# Nanobody side chains at a charged helical site on a DNA methyltransferase

A surface that interleaves acidic, basic and nonpolar side chains poses a chemical problem: a binder must cover the nonpolar patches while compensating any charges it shields from water. The site examined here, on a bacterial methylated-DNA–protein-cysteine methyltransferase, was such a surface.

Target sequence: MADRYIAYYEAPFGLLLLESTEDVLLRCKWVEDKTKPETETRPILEEAKSQLAEYFDGKRQTFNLSINALGTAFQKKVWKVLRTIPYGEIQTYQDIANAIDNPTAPRAVGRANNKNPLQIIIPCHRVIATSGLLTGYAGGVEIKKDLLDLERKNLRNF

Starting nanobody: QWQLVESGGGLVQAGGSLRLSCTASGFTFSLNAMGWYRQTAGNEREWVALIFIRGNNVYADSVKGRFTISRDNAKNTVYLQMNSLKPEDTAVYYCTASEFSPSGGRLDYYWGQGTPVTVSS

Co-folded model of the target and the binder:
């Protein structure tokens, strides 16, 4: 049984809970308060905070962290495709359904996207409805839009 | 259809102040980040400031401490308070909002027609 370690990162858009084993990040999740007590820190948690700080400062586009996204086989398939969406780009739930070779399942993809245990690091905020409306984000629609605007402004000047 | 209308530009002496306004219609204002860009002749538009829905406001290094972005969601208006103006701030100022473009695969910026600001020395 692996010990679990808890830290919090105060990001510009809200509070992130970080959870790890000794050396692998398991969760990165928007939370409203610090209901789980912090533990003794670990190098993986400090590295995650550092990379998140760089991301929000516009200096990091990809994450290089040891992660383990726990879930069902279907969820893991979805999350693997999410990791291929480039910084500042957006795909639809249907695009993801097509990419996992299950084109009739965009609603199930949406549910899996909402269950992403590693928000930001696995970029579930980069997936939207085909209509263009922002729906379904575990941290809320406002944070999703702000993350997209952050990424877009850092890509280039017009 | 989105409309963004800037106002408040004009001629001002160095060290002076101006307040720009941008009134928006045709979208849900409170659910969008709003921004200001500026453009000098022969150059690309450069980012000036962005006010997020939830996040802290962010500014280009060249204007930090002198410019302040704010919003009034009841009036669908974003503002840029520009203090301690320098001749280098001379530009056409544009406000922006973003929206997903299905054909583009990214957020696209929508622009107003701009409001010119001239800072004389």
């Amino acid at each position: 049984m692996a010990d679990r370690y808890i830290a919090y990162y105060e990001a510009p858009f809200g509070l992130l809970l970080l959870e790890s084993t000794e050396d692998v990040l398991l969760r990165c999740k928007w939370v409203e308060d610090k209901t789980k007590p912090e533990t003794e820190t670990r190098p993986i948690l400090e590295e995650a905070k550092s990379q998140l700080a760089e991301y929000f400062d516009g200096k990091r586009q990809t994450f290089n962290l040891s992660i383990n996204a726990l879930g069902t086989a279907f969820q893991k398939k979805v999350w693997k495709v999410l990791r291929t969406i480039p910084y500042g780009e957006i795909q639809t739930y249907q695009d993801i359904a097509n990419a996992i070779d299950n084109p009739t399942a965009p609603r199930a993809v949406g549910r899996a996207n909402n269950k992403n245990p590693l928000q930001i690091i696995i970029p579930c905020h980069r997936v939207i409805a085909t209509s263009g409306l922002l729906t379904g984000y575990a941290g809320g629609v406002e944070i999703k839009k702000d993350l997209l605007d952050l990424e877009r402004k850092n890509l280039r000047n017009f | 259809q989105w409309q963004l209308v800037e106002s408040g530009g004009g001629l001002v002496q160095a060290g002076g102040s101006l307040r720009l306004s941008c009134t928006a219609s045709g979208f849900t204002f409170s659910l969008n980040a709003m921004g200001w860009y500026r453009q000098t002749a022969g150059n690309e538009r450069e980012w000036v400031a962005l006010i997020f829905i939830r996040g802290n406001n962010v500014y280009a290094d060249s204007v930090k401490g002198r410019f302040t972005i704010s919003r009034d969601n009841a009036k669908n208006t974003v503002y840029l308070q520009m203090n301690s103006l320098k001749p280098e701030d001379t530009a056409v100022y544009y406000c922006t909002a973003s929206e997903f473009s299905p054909s583009g695969g990214r957020l696209d910026y929508y622009w107003g027609q701009g409001t010119p600001v001239t800072v004389s020395s």

Every structure and effect was computed by comparing predicted complexes; none was measured.

The site centred on a target helix bearing E142, K145, D146, D149, R152 and K153, flanked by loop residues including F13, I90 and F158. All three binder CDRs met the helix, and framework residues reached target K153 and F158. Each step applied one or more swaps to the reference, the best design up to that point.

## Step 1: Y109→D

Binder Y109, in CDR3, lay against target R152 and F158. For the Y109→D variant, predicted affinity rose, and it became the reference.

The aspartate gave up F158 but formed salt bridges with target R152 and R156. Charge pairing plausibly outweighed the losses in this background, which included the side-chain hydrogen bonds from binder S98 to target K145 and D149.

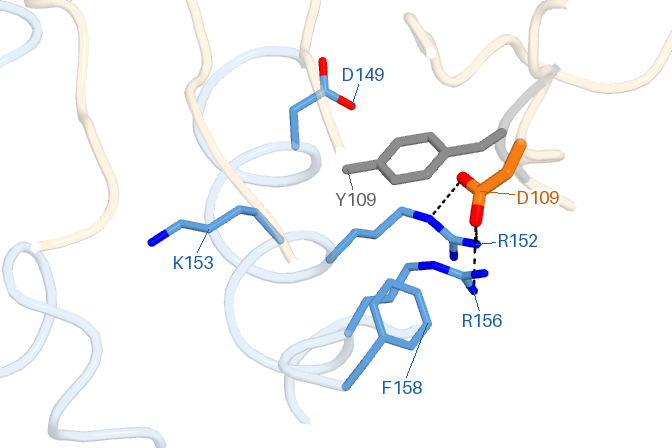
Y109→D near target R152, R156 and F158, with the old side chain gray, the new one orange and target residues blue. Dashes in these pictures mark polar contacts in a single prediction; the text counts only contacts that most of the models share.

## Step 2: R54→S, N57→A and D109→Y

In CDR2, R54 touched target I143 and hydrogen-bonded through its backbone to D146, while binder N57 had no steady partner. Binder D109 paired with the two target arginines. The modelled effect was a probable impairment, and the reference stood.

Binder S54 kept the backbone bond but touched target F13 instead of I143, and binder Y109 met only R152. Losing the salt bridges or the long arginine side chain may have been responsible, but the swaps were not separated.

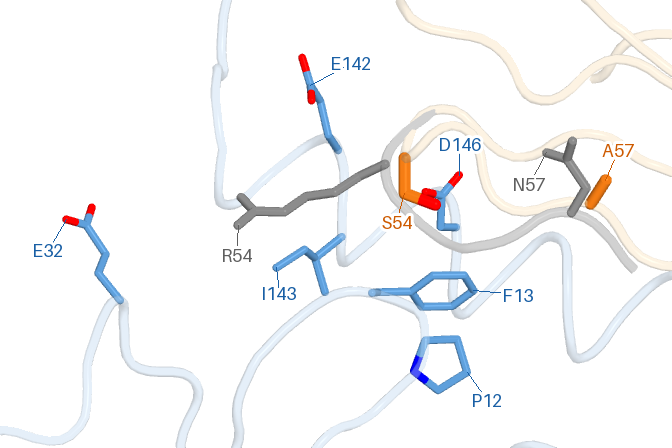
R54→S and N57→A, with target F13, E142, I143 and D146.

## Step 3: G55→L, R106→N and L107→R

G55 in CDR2 grazed target P12, F13 and D146. In CDR3, R106 brushed target I90, and L107 rested on target R152. With all three swaps in place, the binder was predicted to bind far more loosely, and they were discarded.

No reliable arrangement of the complex emerged. An arginine beside target R152 could have been repelled, or a leucine could have crowded the space that glycine left open.

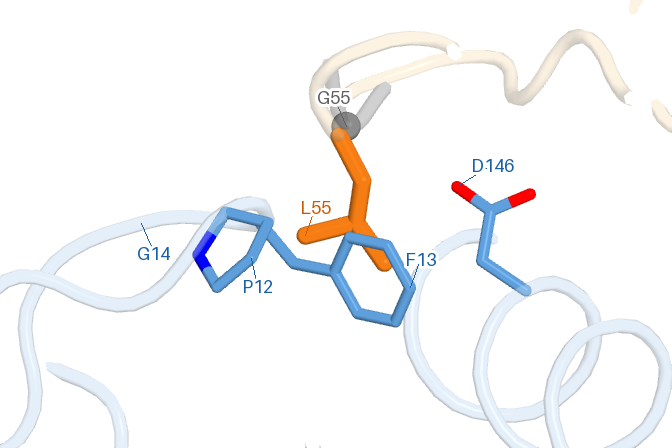
G55→L laid onto the reference pose, beside target P12, F13 and D146.

## Step 4: R54→P, N56→R and S98→R

Each original residue made a backbone hydrogen bond: R54 and N56 in CDR2 to target D146 and P12, respectively, and S98 in CDR3 to target K145. Carrying these swaps, the binder was expected to bind far worse than the reference, which was retained.

The new contacts could not be assigned. Proline lacks a backbone amide hydrogen and might have broken the bond to target D146, while two added arginines might have been hard to accommodate.

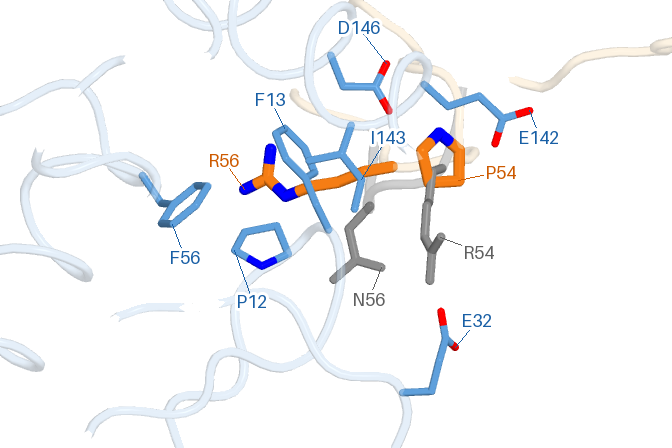
R54→P and N56→R laid onto the reference pose, near target P12, F13, I143 and D146.

## Step 5: L50→H, N57→A and G104→R

In CDR2, L50 leaned on target K153 and N57 lacked a steady contact; G104 in CDR3 skimmed target T130 and G132. The variant gave a predicted affinity gain, and all three swaps were carried forward.

Binder H50 still met K153, and neither A57 nor R104 engaged the target steadily. Elsewhere, binder F52 gained contact with target D149 and binder N56 with target F13, while binder F100 left target K145 and L148. CDR2 may have settled more closely, but the contacts did not reveal which swap mattered.

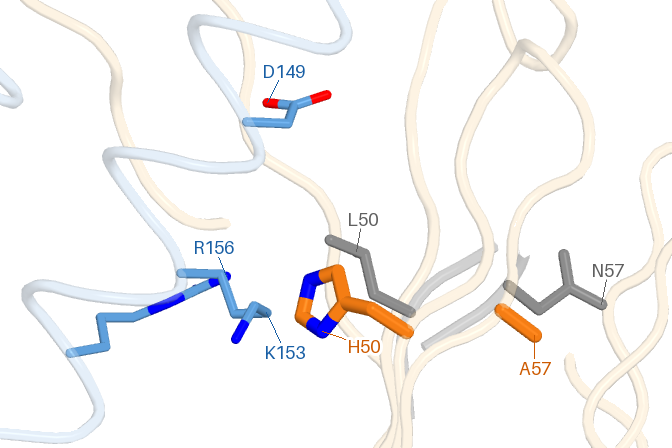
L50→H and N57→A, with target D149, K153 and R156.

## Step 6: N32→F

N32 in CDR1 hydrogen-bonded to target K145. The prediction suggested that N32→F might make the binder far less potent at binding, so asparagine stayed.

The variant could not be placed with confidence. A phenyl ring cannot replace the amide oxygen as a partner for lysine, and its bulk probably compounded that loss.

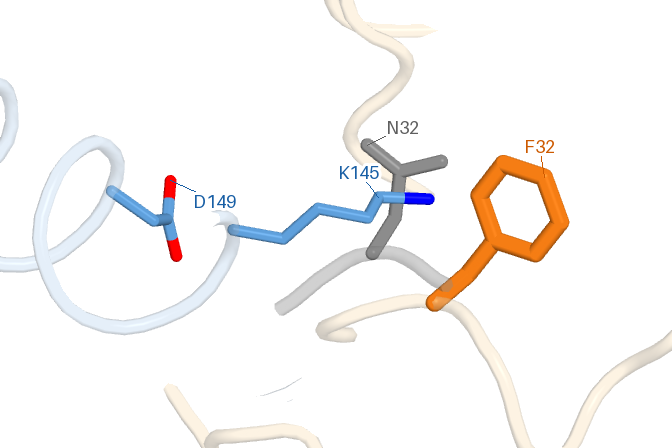
N32→F beside target K145 and D149.

## Step 7: H50→Y

H50 in CDR2 sat against target K153. For the H50→Y variant, computed affinity fell, and the reference kept histidine.

Tyrosine preserved that contact and added a hydrogen bond to target R156. The contacts therefore did not explain the decline; an extra hydrogen bond was no guarantee of improvement.

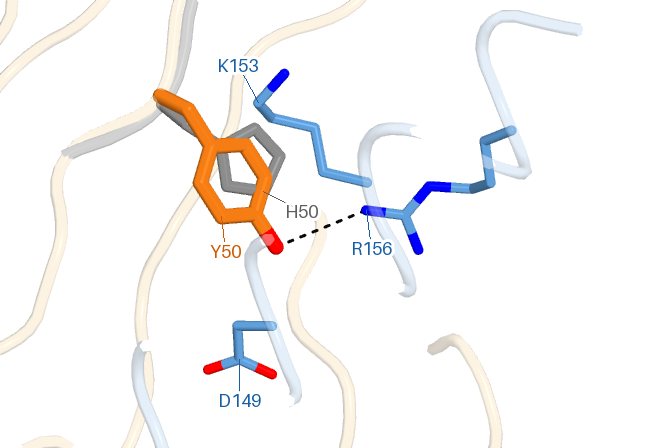
H50→Y near target D149, K153 and R156.

## Step 8: F52→Q

F52 in CDR2 spanned target F13, D146, D149, L150 and K153. F52→Q was modelled as a probable large impairment and was set aside.

No dependable binding geometry was obtained. The ring had covered target F13, L150 and parts of their charged neighbours, a patch that a flexible, polar glutamine presumably covered poorly.

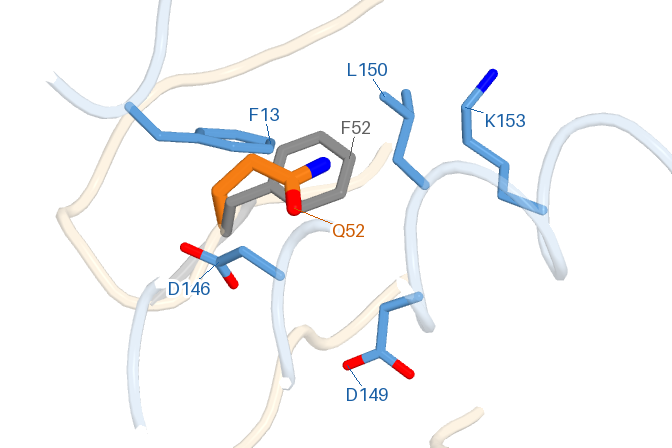
F52→Q laid onto the reference pose, among target F13, D146, D149, L150 and K153.

## Step 9: N56→G

N56 in CDR2 hydrogen-bonded to the backbone of target P12 and lay against P12 and F13. Once glycine replaced it, the binder was predicted to hold the target more loosely, and the reference was unchanged.

Glycine only grazed P12. Binder V58 picked up contact with that proline, but binder F52 lost target D149. The asparagine side chain likely helped fasten CDR2 to this target loop.

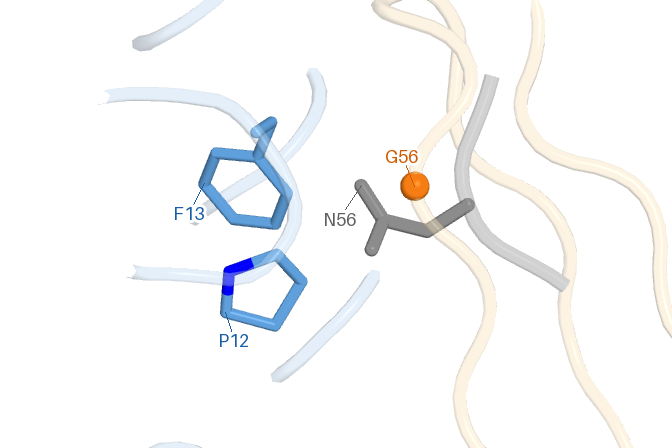
N56→G beside target P12 and F13.

## Step 10: A33→R

A33 in CDR1 nestled against target D149 and hydrogen-bonded to it through the backbone. Carrying A33→R, the binder was computed to bind far worse than the reference, and alanine was kept.

The complex was too uncertain to supply contacts. Although arginine can pair with aspartate, so close an approach probably left no room for it, and target R152 and K153 placed like charges nearby.

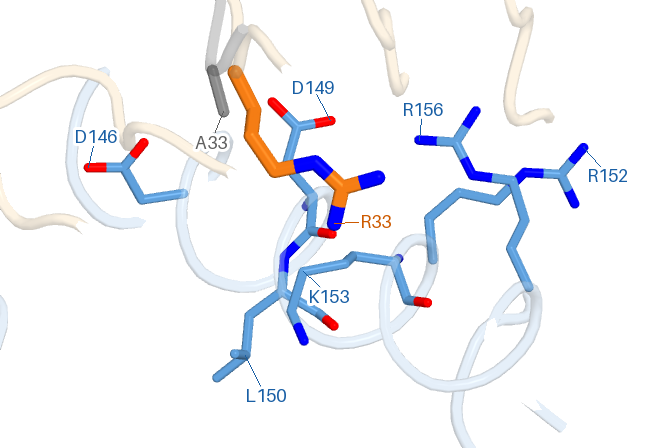
A33→R laid onto the reference pose, near target D149, R152 and K153.

## Step 11: I53→H

I53 in CDR2 lay across target E142, K145 and D146, with a backbone hydrogen bond to D146. The swap produced a predicted affinity loss and was not retained.

Histidine kept the backbone bond and hydrogen-bonded to target E142, but no longer covered K145 or D146. The bonds from binder N32 to target K145 and from binder R54 to target D146 also disappeared, suggesting that an aliphatic side chain seated its neighbours better.

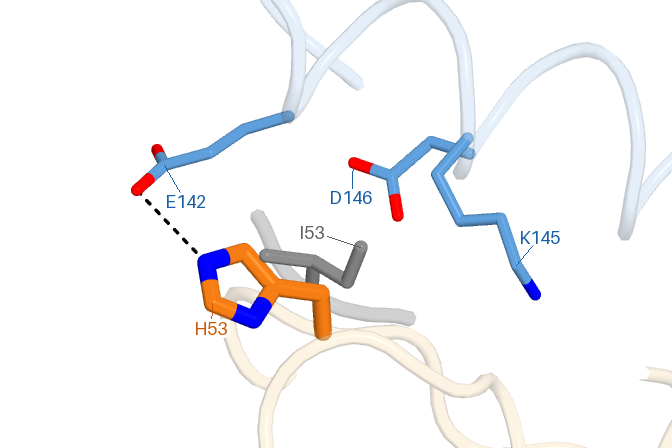
I53→H against target E142, K145 and D146.

## Step 12: F52→V

Binder F52 bridged target F13 and the helix around L150. By prediction, F52→V might leave the binder far less able to bind, so phenylalanine remained.

No trustworthy pose resulted. Valine is nonpolar but short; taken with the glutamine variant, this implied that the patch required the reach or flat face of the ring as well as hydrophobicity.

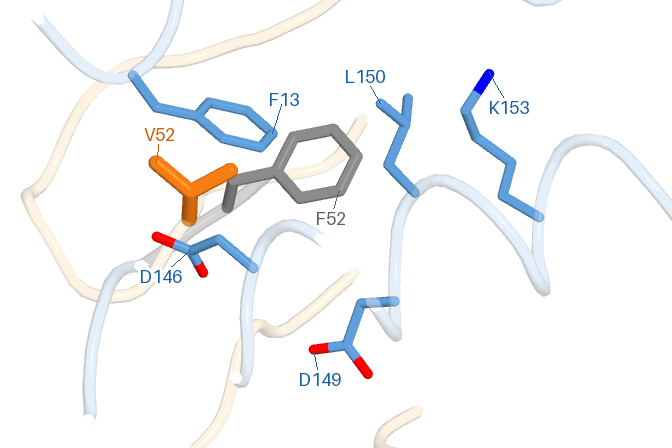
F52→V among target F13, D149, L150 and K153.

## Step 13: N32→D, A33→H and H50→Y

Binder N32, A33 and H50 contacted target K145, D149 and K153, respectively. For this triple variant, expected affinity fell steeply, and the reference stood.

Its placement was unresolved. H50→Y alone had cost less, so the CDR1 swaps probably contributed. Histidine may have crowded position 33, and aspartate, though complementary to target K145, would also have sat near target D149.

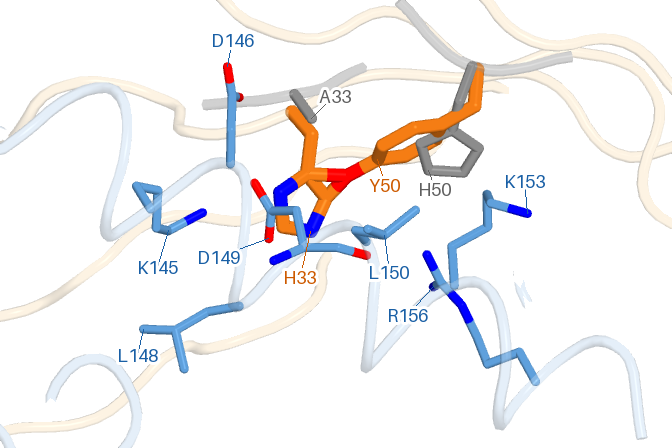
A33→H and H50→Y laid onto the reference pose, with target K145, D149, K153 and R156.

## Step 14: D109→Y

D109 in CDR3 formed salt bridges with target R152 and R156. Restoring tyrosine was modelled as a probable improvement, and the variant became the reference.

The ring lay on target R152 and F158. Binder S98 regained its side-chain bonds to target K145 and D149, and binder G105 bonded backbone to backbone with target I90, although binder A33 and S98 lost backbone bonds. Because step 1 had favored aspartate, the preference apparently depended on the swaps from step 5, for reasons the contacts left unclear.

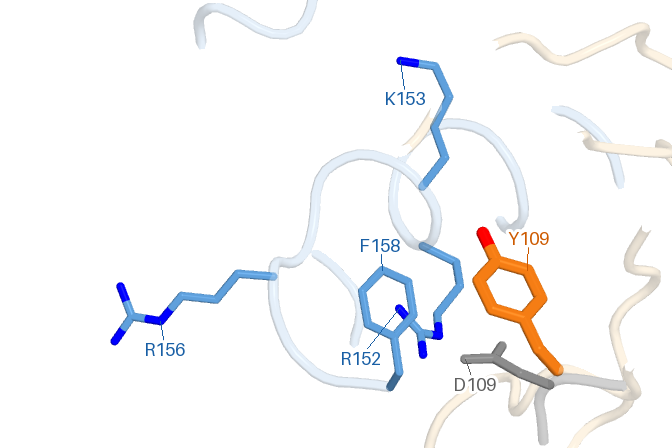
D109→Y near target R152, R156 and F158.

## Step 15: A33→G, I53→V and Y109→I

Binder A33 touched target D149, binder I53 covered target E142, K145 and D146, and binder Y109 met target R152 and F158. The variant showed a large predicted affinity loss and was dropped.

Valine and isoleucine kept their predecessors' partners, while glycine traded packing for a backbone bond to target D149. Binder F52 lost target K153, and binder L107 lost target K145. Three smaller side chains may have loosened the fit, but these modest changes hardly explained the size of the loss.

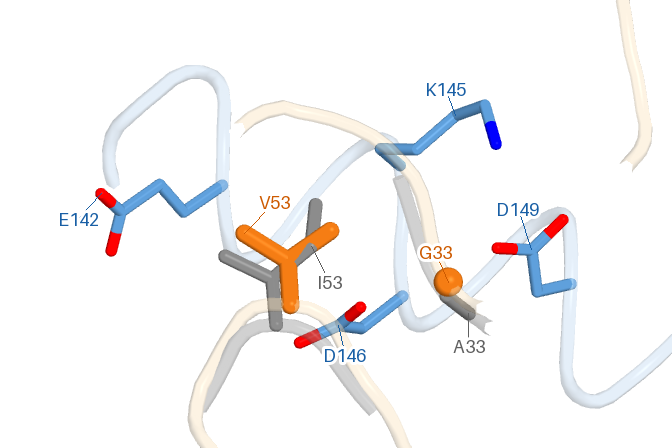
A33→G and I53→V, with target E142, K145, D146 and D149.

## The resulting design and the site's preferences

The best design was the step 14 variant, which differed from the start by L50→H, N57→A and G104→R. Its interface was confidently modelled, and its predicted binding was far better than that of the start.

Final sequence: QWQLVESGGGLVQAGGSLRLSCTASGFTFSLNAMGWYRQTAGNEREWVAHIFIRGNAVYADSVKGRFTISRDNAKNTVYLQMNSLKPEDTAVYYCTASEFSPSRGRLDYYWGQGTPVTVSS

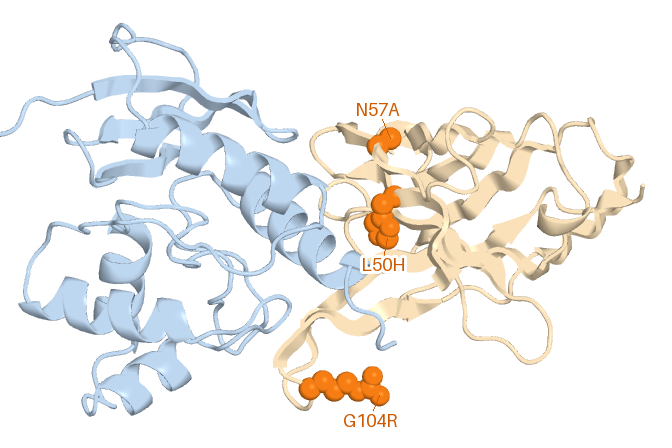
The final complex, with the target pale blue, the binder pale orange and side chains that differ from the start as orange spheres.

The predictions favored close-fitting, largely uncharged binder side chains against this charged helix. Single swaps supported an aromatic F52 over target F13 and L150, a compact polar N32 at target K145, and a small A33 against target D149. They also supported an aliphatic I53 along the helix and the N56 amide at the backbone of target P12.

Binder H50 was preferred to tyrosine beside target K153, although its advantage over leucine appeared only alongside A57 and R104. In that background, the predictions favored an aromatic Y109 over target R152 and F158. Binder R54, finally salt-bridged to target E142, also carried the interface, as did polar S98 and nonpolar F100 and L107 in CDR3, but none was varied alone.

The predictions disfavored bulk at binder positions 32 and 33, removal of the ring at 52 or the amide at 56, and trading the packing at 53 for a new hydrogen bond.